Mutating a minibinder against Eremothecium Aim41

The target was mitochondrial Altered inheritance of mitochondria protein 41 from Eremothecium.

Target sequence: MLMNSAARPMLLFRALARRSASSQAYTDALAHLKQDLKKAMLAKDDTKKTTIRSLLATIKNKEIDSRDKPLDHFALHDIYSKLVAQRRESIDGFLKNGRDDLVQKEQLEMQLIQAYMAALPVASAEELAARADAFLHELKSTHGALPLPKVFAQVSWPTVAQDWNASPAAVRSALAAAFKKSS

Starting binder: NKKLSEALKAIEARLSKVDDLDDETAEEIMRRVKQDPEVKILALALLRYEGRSDKFRRFADWISANI

Co-folded model of the target and the binder:
């Protein structure tokens, strides 16, 4: 191999382009949230304002915790997904305690977060579930029945986000769900 | 759950007594939240929604990040 001066810029361009596309999606999503906060403040939409401020605070805290690893839009999708799950849990709790007024408020926040989550360029839940099913089906035909840890060992984790268009955590969760369904 | 319902009522009662978040209320909520993850989720929702000052939202965000 000879890595001359001309070849090095090409390799750097590919790496920078790949990083820039993921960084651009993250940057665009943050800009969209900040623009929507401005609009919500002007419209005096308290629910949207409060929701977006909490989203931005959560994202900032995660950025601080992840100083060594810059966040990308897959990580942002994981953040939104966790916040949606928290709203589902609170809805269940308020329903069990007869607090329909608070259920309605949680549903409004959840719908806003789901809209921001859906706007991210990642695989949908349906696409991810279908891919997990197909992966297990192919694995069964080539390797026989495998326990879940050995299914995970068959995934190329260093490239999984690119391959599956989903975060590693989302892929792991989708495979676990597909595995439980097929067992 | 009776225990969860009682905790929720206690938090709401405490929140209704104050005009703005004070140290005693914050300590009470933190104590209850640390004891039960189900209480945490519902308390965070209550802190966000009551038309309260931004101090309540910041407290909820802090709990979510640190507790």
């Amino acid at each position: 191999m000879l890595m001359n001066s001309a070849a090095r810029p090409m390799l750097l361009f590919r790496a920078l382009a790949r990083r820039s596309a993921s960084s651009q999606a993250y940057t665009d999503a943050l800009a969209h949230l900040k623009q929507d906060l401005k609009k919500a403040m002007l419209a005096k939409d308290d629910t949207k304002k409060t929701t977006i401020r909490s989203l931005l605070a959560t994202i900032k805290n995660k950025e601080i915790d992840s100083r060594d690893k810059p966040l990308d839009h897959f990580a942002l999708h994981d953040i939104y997904s966790k916040l949606v799950a928290q709203r589902r849990e609170s809805i269940d709790g308020f329903l069990k305690n007869g607090r329909d007024d608070l259920v309605q408020k949680e549903q409004l926040e959840m719908q806003l977060i789901q809209a921001y989550m859906a706007a991210l360029p990642v695989a949908s839940a349906e696409e991810l579930a279908a891919r997990a099913d197909a992966f297990l089906h192919e694995l069964k035909s080539t390797h026989g029945a495998l326990p879940l840890p050995k299914v995970f060992a068959q995934v190329s984790w260093p490239t999984v986000a690119q391959d599956w268009n989903a975060s590693p955590a989302a892929v792991r969760s989708a495979l676990a769900a597909a595995f439980k369904k097929s067992s | 759950n009776k225990k969860l319902s009682e905790a929720l009522k206690a938090i709401e009662a405490r929140l209704s007594k104050v005009d703005d978040l004070d140290d005693e209320t914050a300590e009470e909520i933190m104590r209850r939240v640390k004891q039960d993850p189900e209480v945490k989720i519902l308390a965070l929702a209550l802190l966000r929604y009551e038309g309260r000052s931004d101090k309540f939202r910041r407290f909820a965000d802090w709990i979510s990040a640190n507790i």

All structures and effects on binding were computed from modelled interfaces, and none was measured.

The first design was p.Ile41Thr + p.Arg57Phe. Binder Ile41 had rested against target Gln86, Glu89 and Ser90, and Arg57 against target Thr50 and Arg53. The pair was predicted to favor binding and became the working design. Thr41 kept target Glu89 and Ser90, while Phe57 added target Ser54. Removing a positive charge beside target Arg53 may have helped, though neither mutation was tried alone.

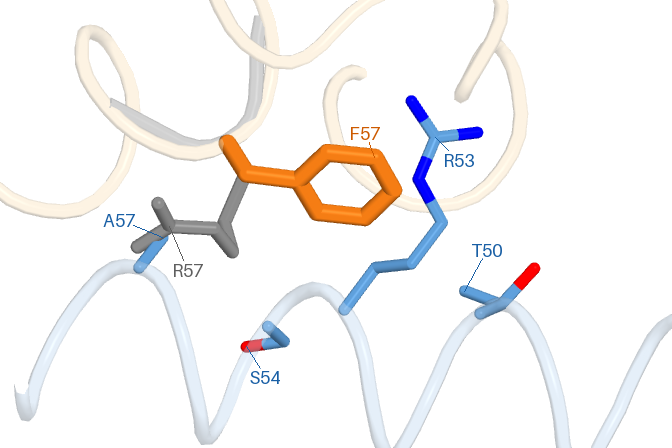
Binder p.Arg57Phe, old side chain gray and new orange, with target Thr50, Arg53 and Ser54 in blue. Dashes in these pictures mark polar contacts in a single prediction; the text goes by what most predictions agree on, which may be fewer bonds.

Next came p.Leu44Phe + p.Tyr49Phe. Leu44 had grazed target Gln86, while Tyr49 lay against target Leu102 and Lys105 and hydrogen-bonded to Glu106. The modelled complex appeared far less stable than the working design's, and the binder could not be placed reliably. Losing the tyrosine hydroxyl was one plausible cause.

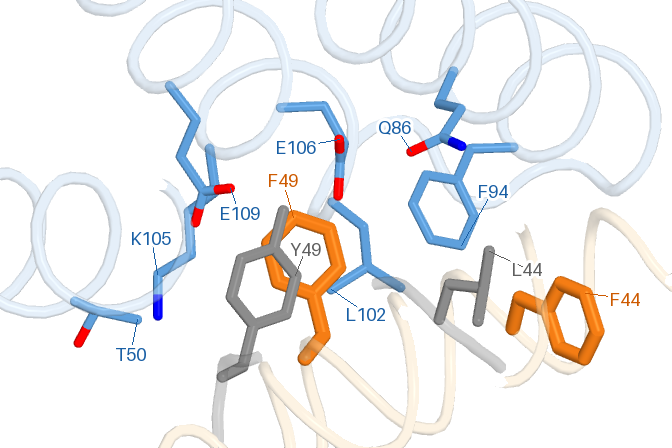
Binder p.Leu44Phe + p.Tyr49Phe with target Gln86, Leu102, Lys105 and Glu106.

In p.Leu21Ile + p.Leu42Gln + p.Phe57Arg, loop residue Leu21 had made no lasting contact, Leu42 had covered target Ser90, Gly93 and Phe94, and Phe57 target Thr50, Arg53 and Ser54. Predicted affinity moved sharply downward. No dependable pose emerged, but restoring a positive charge near target Arg53 may have contributed.

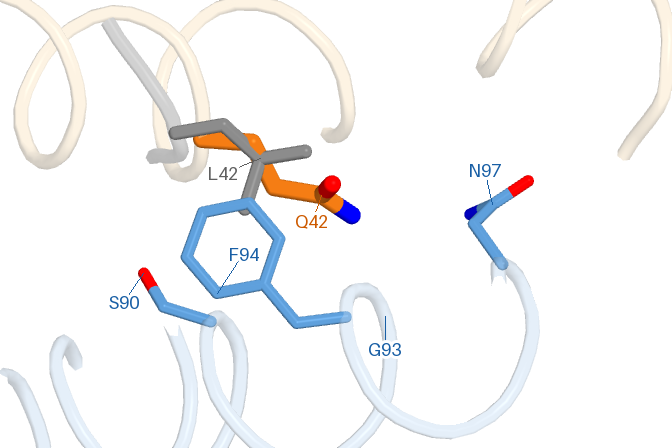
Binder p.Leu42Gln with target Ser90, Gly93, Phe94 and Asn97.

The design p.Leu42Tyr + p.Asp61Thr changed the same leucine along with Asp61, which had hydrogen-bonded to target Thr58 and Asn61. Computed affinity went down steeply, leaving no trustworthy pose. Tyrosine may have been too bulky against the target helix at Gly93, or threonine a poor substitute for the carboxylate.

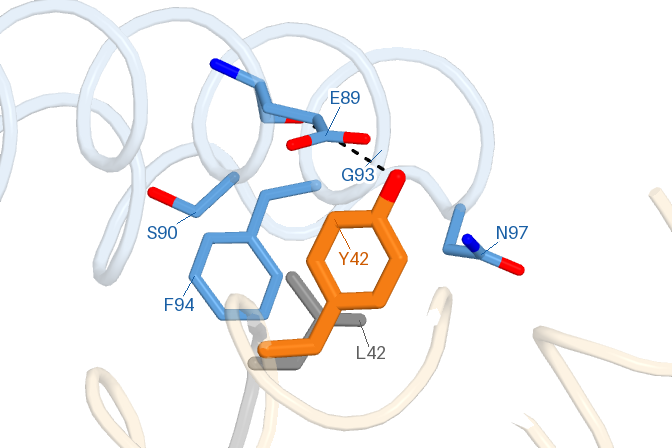
Binder p.Leu42Tyr with target Ser90, Gly93 and Phe94.

In p.Leu46Ile + p.Phe57Met + p.Arg58Lys, Leu46 had brushed target Leu102, Phe57 had covered the patch around target Arg53, and Arg58 had skimmed target Ala57 and Asn61. The mutations produced much looser predicted binding than the working design. With the binder's placement uncertain, contacts offered no explanation.

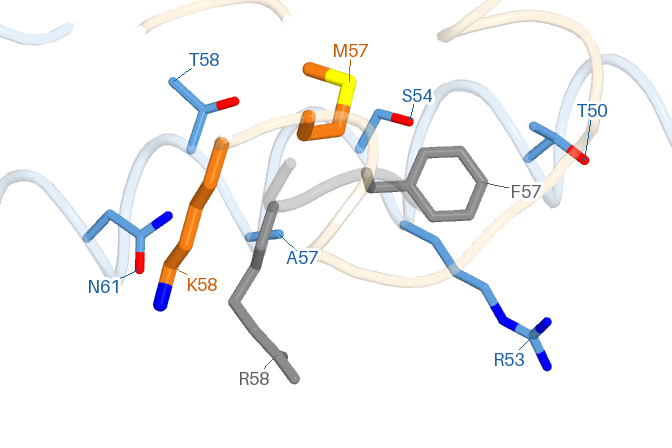
Binder p.Phe57Met + p.Arg58Lys with target Thr50, Arg53, Ala57 and Asn61.

The design p.Leu42Gln + p.Tyr49His replaced the leucine over target Ser90, Gly93 and Phe94 and the tyrosine bonded to target Glu106. It was predicted to be favorable for binding and became the working design. Gln42 kept the leucine's packing and added a hydrogen bond to target Asn97, while His49 bonded to both target Glu106 and Glu109. Binder Thr41 also gained a bond to the backbone of target Ser90, and binder Ala45 settled against Glu106. The richer polar network probably explained the pair's gain.

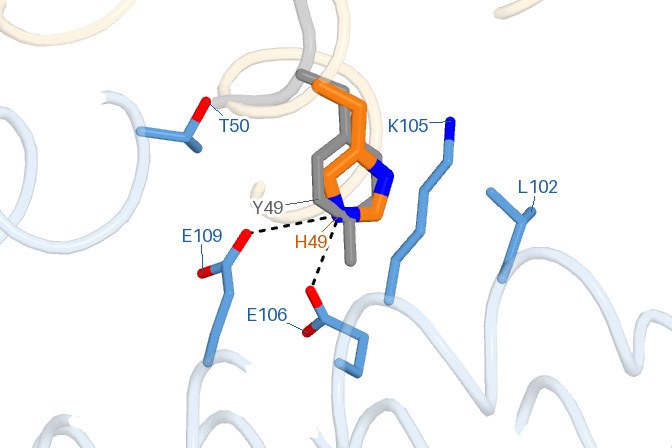
Binder p.Tyr49His with target Lys105, Glu106 and Glu109.

In p.Met30Arg + p.Leu44Met + p.Glu50Gln, only Leu44 had touched the target, lightly, at Gln86. The modelled complex appeared more stable, and all three mutations entered the working design. Met44 still only grazed Gln86 and the others made no steady contact, so the interface did not explain the gain.

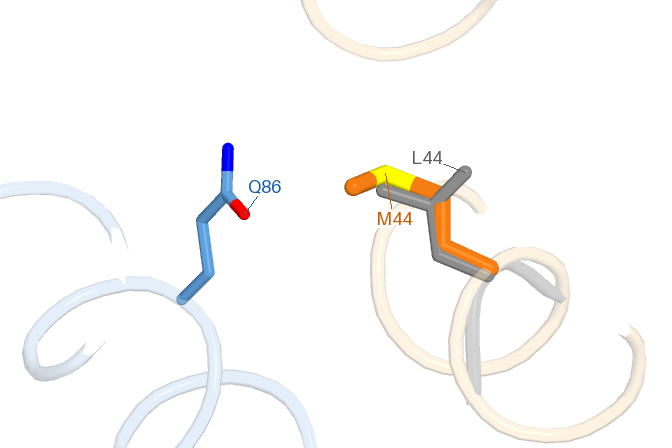
Binder p.Leu44Met with target Gln86.

Then came p.Arg52Lys + p.Ser53Glu + p.Phe57Tyr. Binder loop residues Arg52 and Ser53 had brushed target Arg53, and Phe57 had lain on target Thr50, Arg53 and Ser54. Predicted affinity moved far downward. Lys52 skimmed target Asp46 and Arg53, Glu53 lost contact, and Tyr57 hydrogen-bonded to target Thr50 but left Ser54. The altered loop may have disturbed the packing nearby.

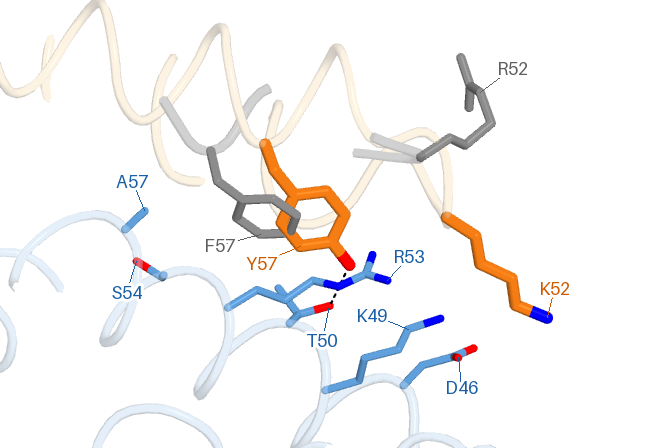
Binder p.Arg52Lys + p.Phe57Tyr with target Asp46, Thr50, Arg53 and Ser54.

In p.Arg48Ser + p.His49Arg, both original residues had engaged target Glu106 and Glu109, Arg48 through salt bridges and His49 through hydrogen bonds. Arg48 had also leaned on target Arg87 despite their like charge. Expected affinity went down greatly, and no reliable pose was found. Serine could not form those salt bridges, and an arginine one position along apparently did not compensate.

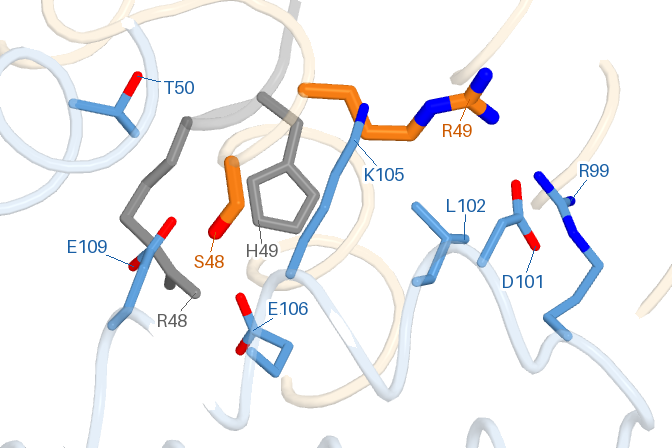
Binder p.Arg48Ser + p.His49Arg with target Lys105, Glu106 and Glu109.

The design p.His49Glu + p.Phe57Arg replaced that glutamate-bonded histidine and the ring beside target Arg53. It produced far looser computed binding than the working design. Glu49 sat near target Glu106, and Arg57, although salt-bridged to target Glu109, approached target Arg87. Binder Thr41 and Asp61 lost hydrogen bonds. Repulsion between like charges was the likely cost.

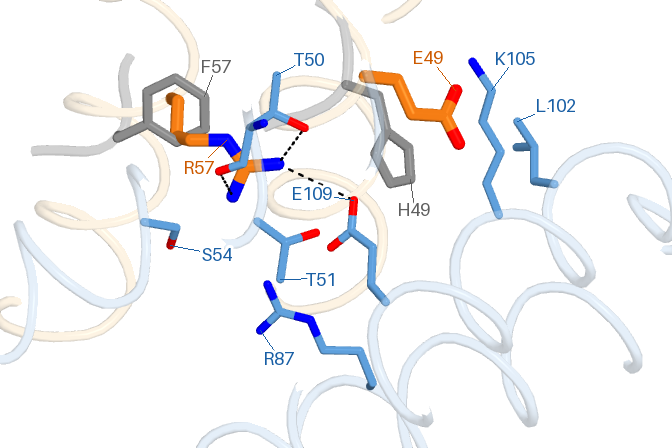
Binder p.His49Glu + p.Phe57Arg with target Ser54, Arg87, Lys105 and Glu109.

In p.Phe57Tyr + p.Arg58Tyr, Phe57 had covered target Thr50, Arg53 and Ser54, while Arg58 by then had no steady partner. The pair was predicted to be about neutral for binding and was not kept. Tyr57 held the same patch, and Tyr58 reached target Ala57, Lys60 and Asn61, a largely polar surface that perhaps offered a ring little reward.

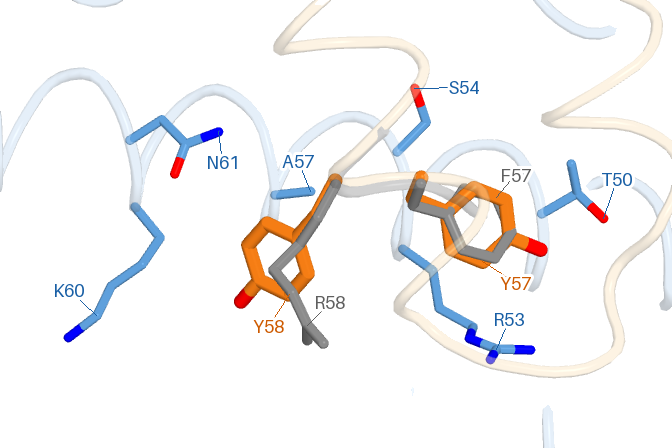
Binder p.Phe57Tyr + p.Arg58Tyr with target Arg53, Ser54, Lys60 and Asn61.

The design p.Leu4Thr + p.Glu12Tyr altered the first helix, where Leu4 had grazed target Asn97 and Glu12 had formed a salt bridge with target Arg99. The modelled complex appeared much less stable. Thr4 still grazed Asn97, but Tyr12 found no partner, and binder Thr41 and Gln42 lost some contacts. The salt bridge may have helped seat the binder.

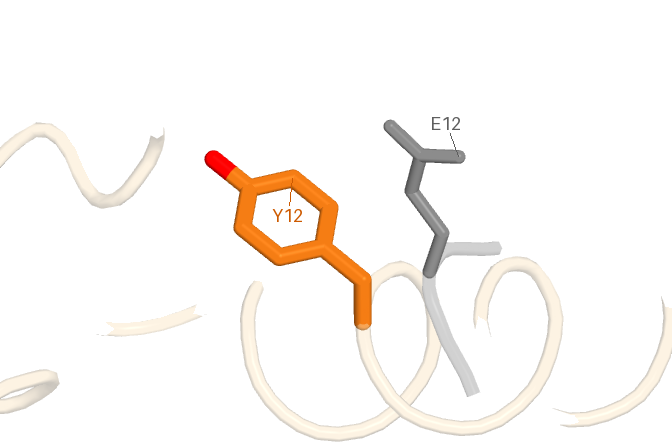
Binder p.Glu12Tyr, with no target residue near enough to draw.

In p.Phe57Leu + p.Arg58Phe, the residues replaced were again the ring on target Thr50, Arg53 and Ser54 and its unengaged neighbor. Predicted affinity hardly moved, and the working design stood. Leu57 gave up Thr50, Phe58 met target Ala57, Lys60 and Asn61, and binder His49 shifted its packing from target Glu106 to Glu109. Small gains and losses may have cancelled.

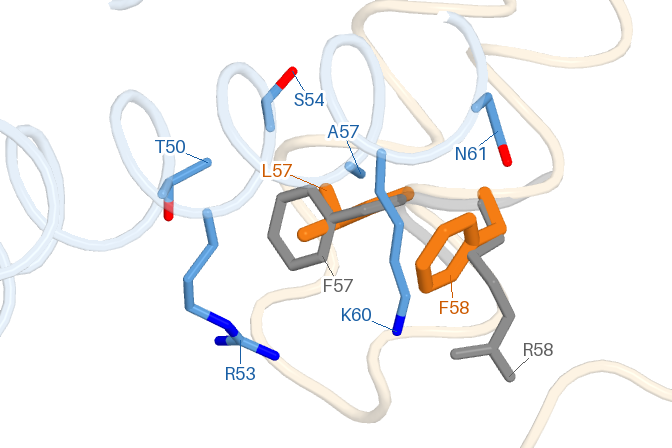
Binder p.Phe57Leu + p.Arg58Phe with target Arg53, Ser54, Ala57 and Lys60.

Next was p.Thr41Asn + p.Met44His + p.Gly51Asp. Thr41 had nestled against target Gln86, Glu89 and Ser90, bonding to the Ser90 backbone, while Met44 brushed target Gln86 and Gly51 target Arg53. Computed affinity went down sharply. Asn41 bonded to Glu89 but lost Ser90, His44 skimmed target Ser54, and Asp51 lay near target Asp46. The lost backbone bond and the facing acids were both plausible causes.

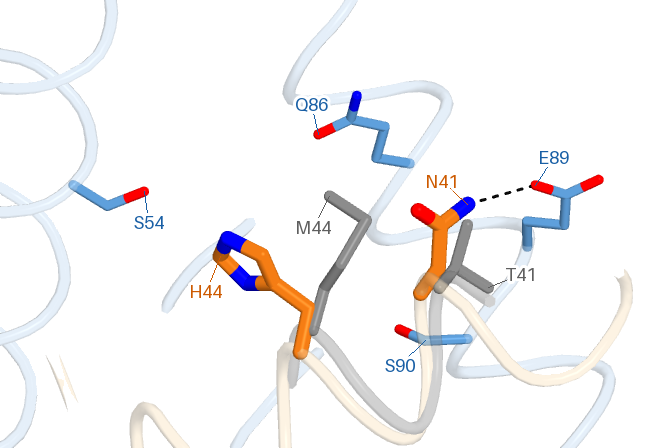
Binder p.Thr41Asn + p.Met44His with target Ser54, Gln86, Glu89 and Ser90.

In p.Leu46Pro + p.Phe57Tyr, Leu46 had lightly touched target Leu102, and Phe57 had occupied the patch at target Arg53. The pair produced much looser predicted binding, without a dependable pose. Since Tyr57 had been tolerated alongside Tyr58, proline disrupting the binder's third helix was the likelier cause.

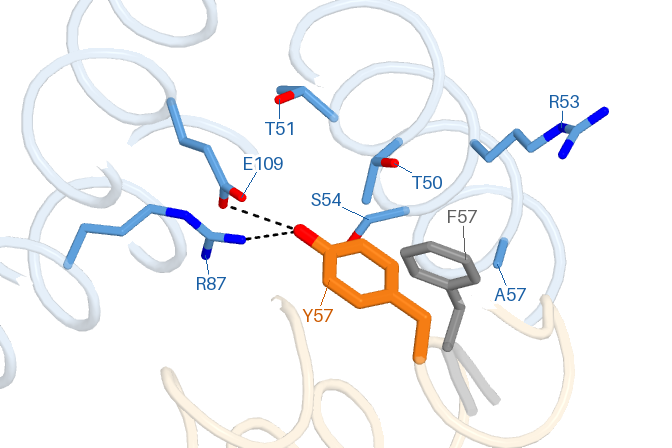
Binder p.Phe57Tyr with target Thr50, Arg53 and Ser54.

The best design overall carried p.Met30Arg + p.Ile41Thr + p.Leu42Gln + p.Leu44Met + p.Tyr49His + p.Glu50Gln + p.Arg57Phe and was predicted to bind far better than the start.

Final binder: NKKLSEALKAIEARLSKVDDLDDETAEEIRRRVKQDPEVKTQAMALLRHQGRSDKFFRFADWISANI

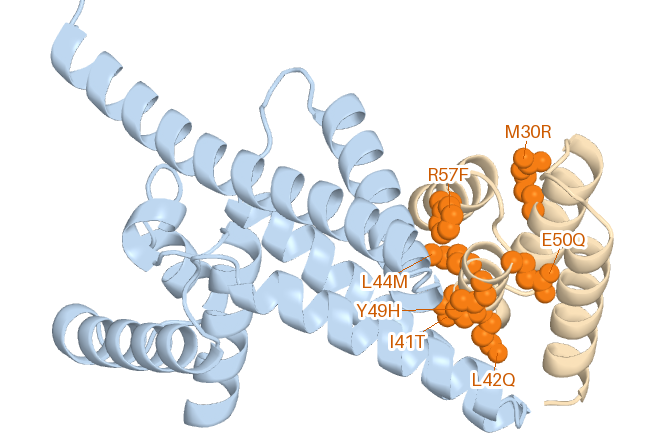
The final complex, target pale blue and binder pale orange, with side chains that differ from the start as orange spheres.

The predictions favored an intact third helix presenting polar side chains that both packed and bonded: Thr41 at target Ser90, Gln42 at target Phe94 and Asn97, and Arg48 and His49 at target Glu106 and Glu109, with small Ala45 between them. Around that helix they favored acidic Glu12, Asp54 and Asp61, facing target Arg99, Arg53 and the Thr58/Asn61 pair respectively. Binder position 57 suited an uncharged packing residue such as phenylalanine, while rings at 58 brought no evident gain. Because mutations always came in groups, the cautions remained inferences: avoid proline in the third helix, loss of the salt bridges at 12 and 48, and new like charges beside target Asp46, Arg87 or Glu106.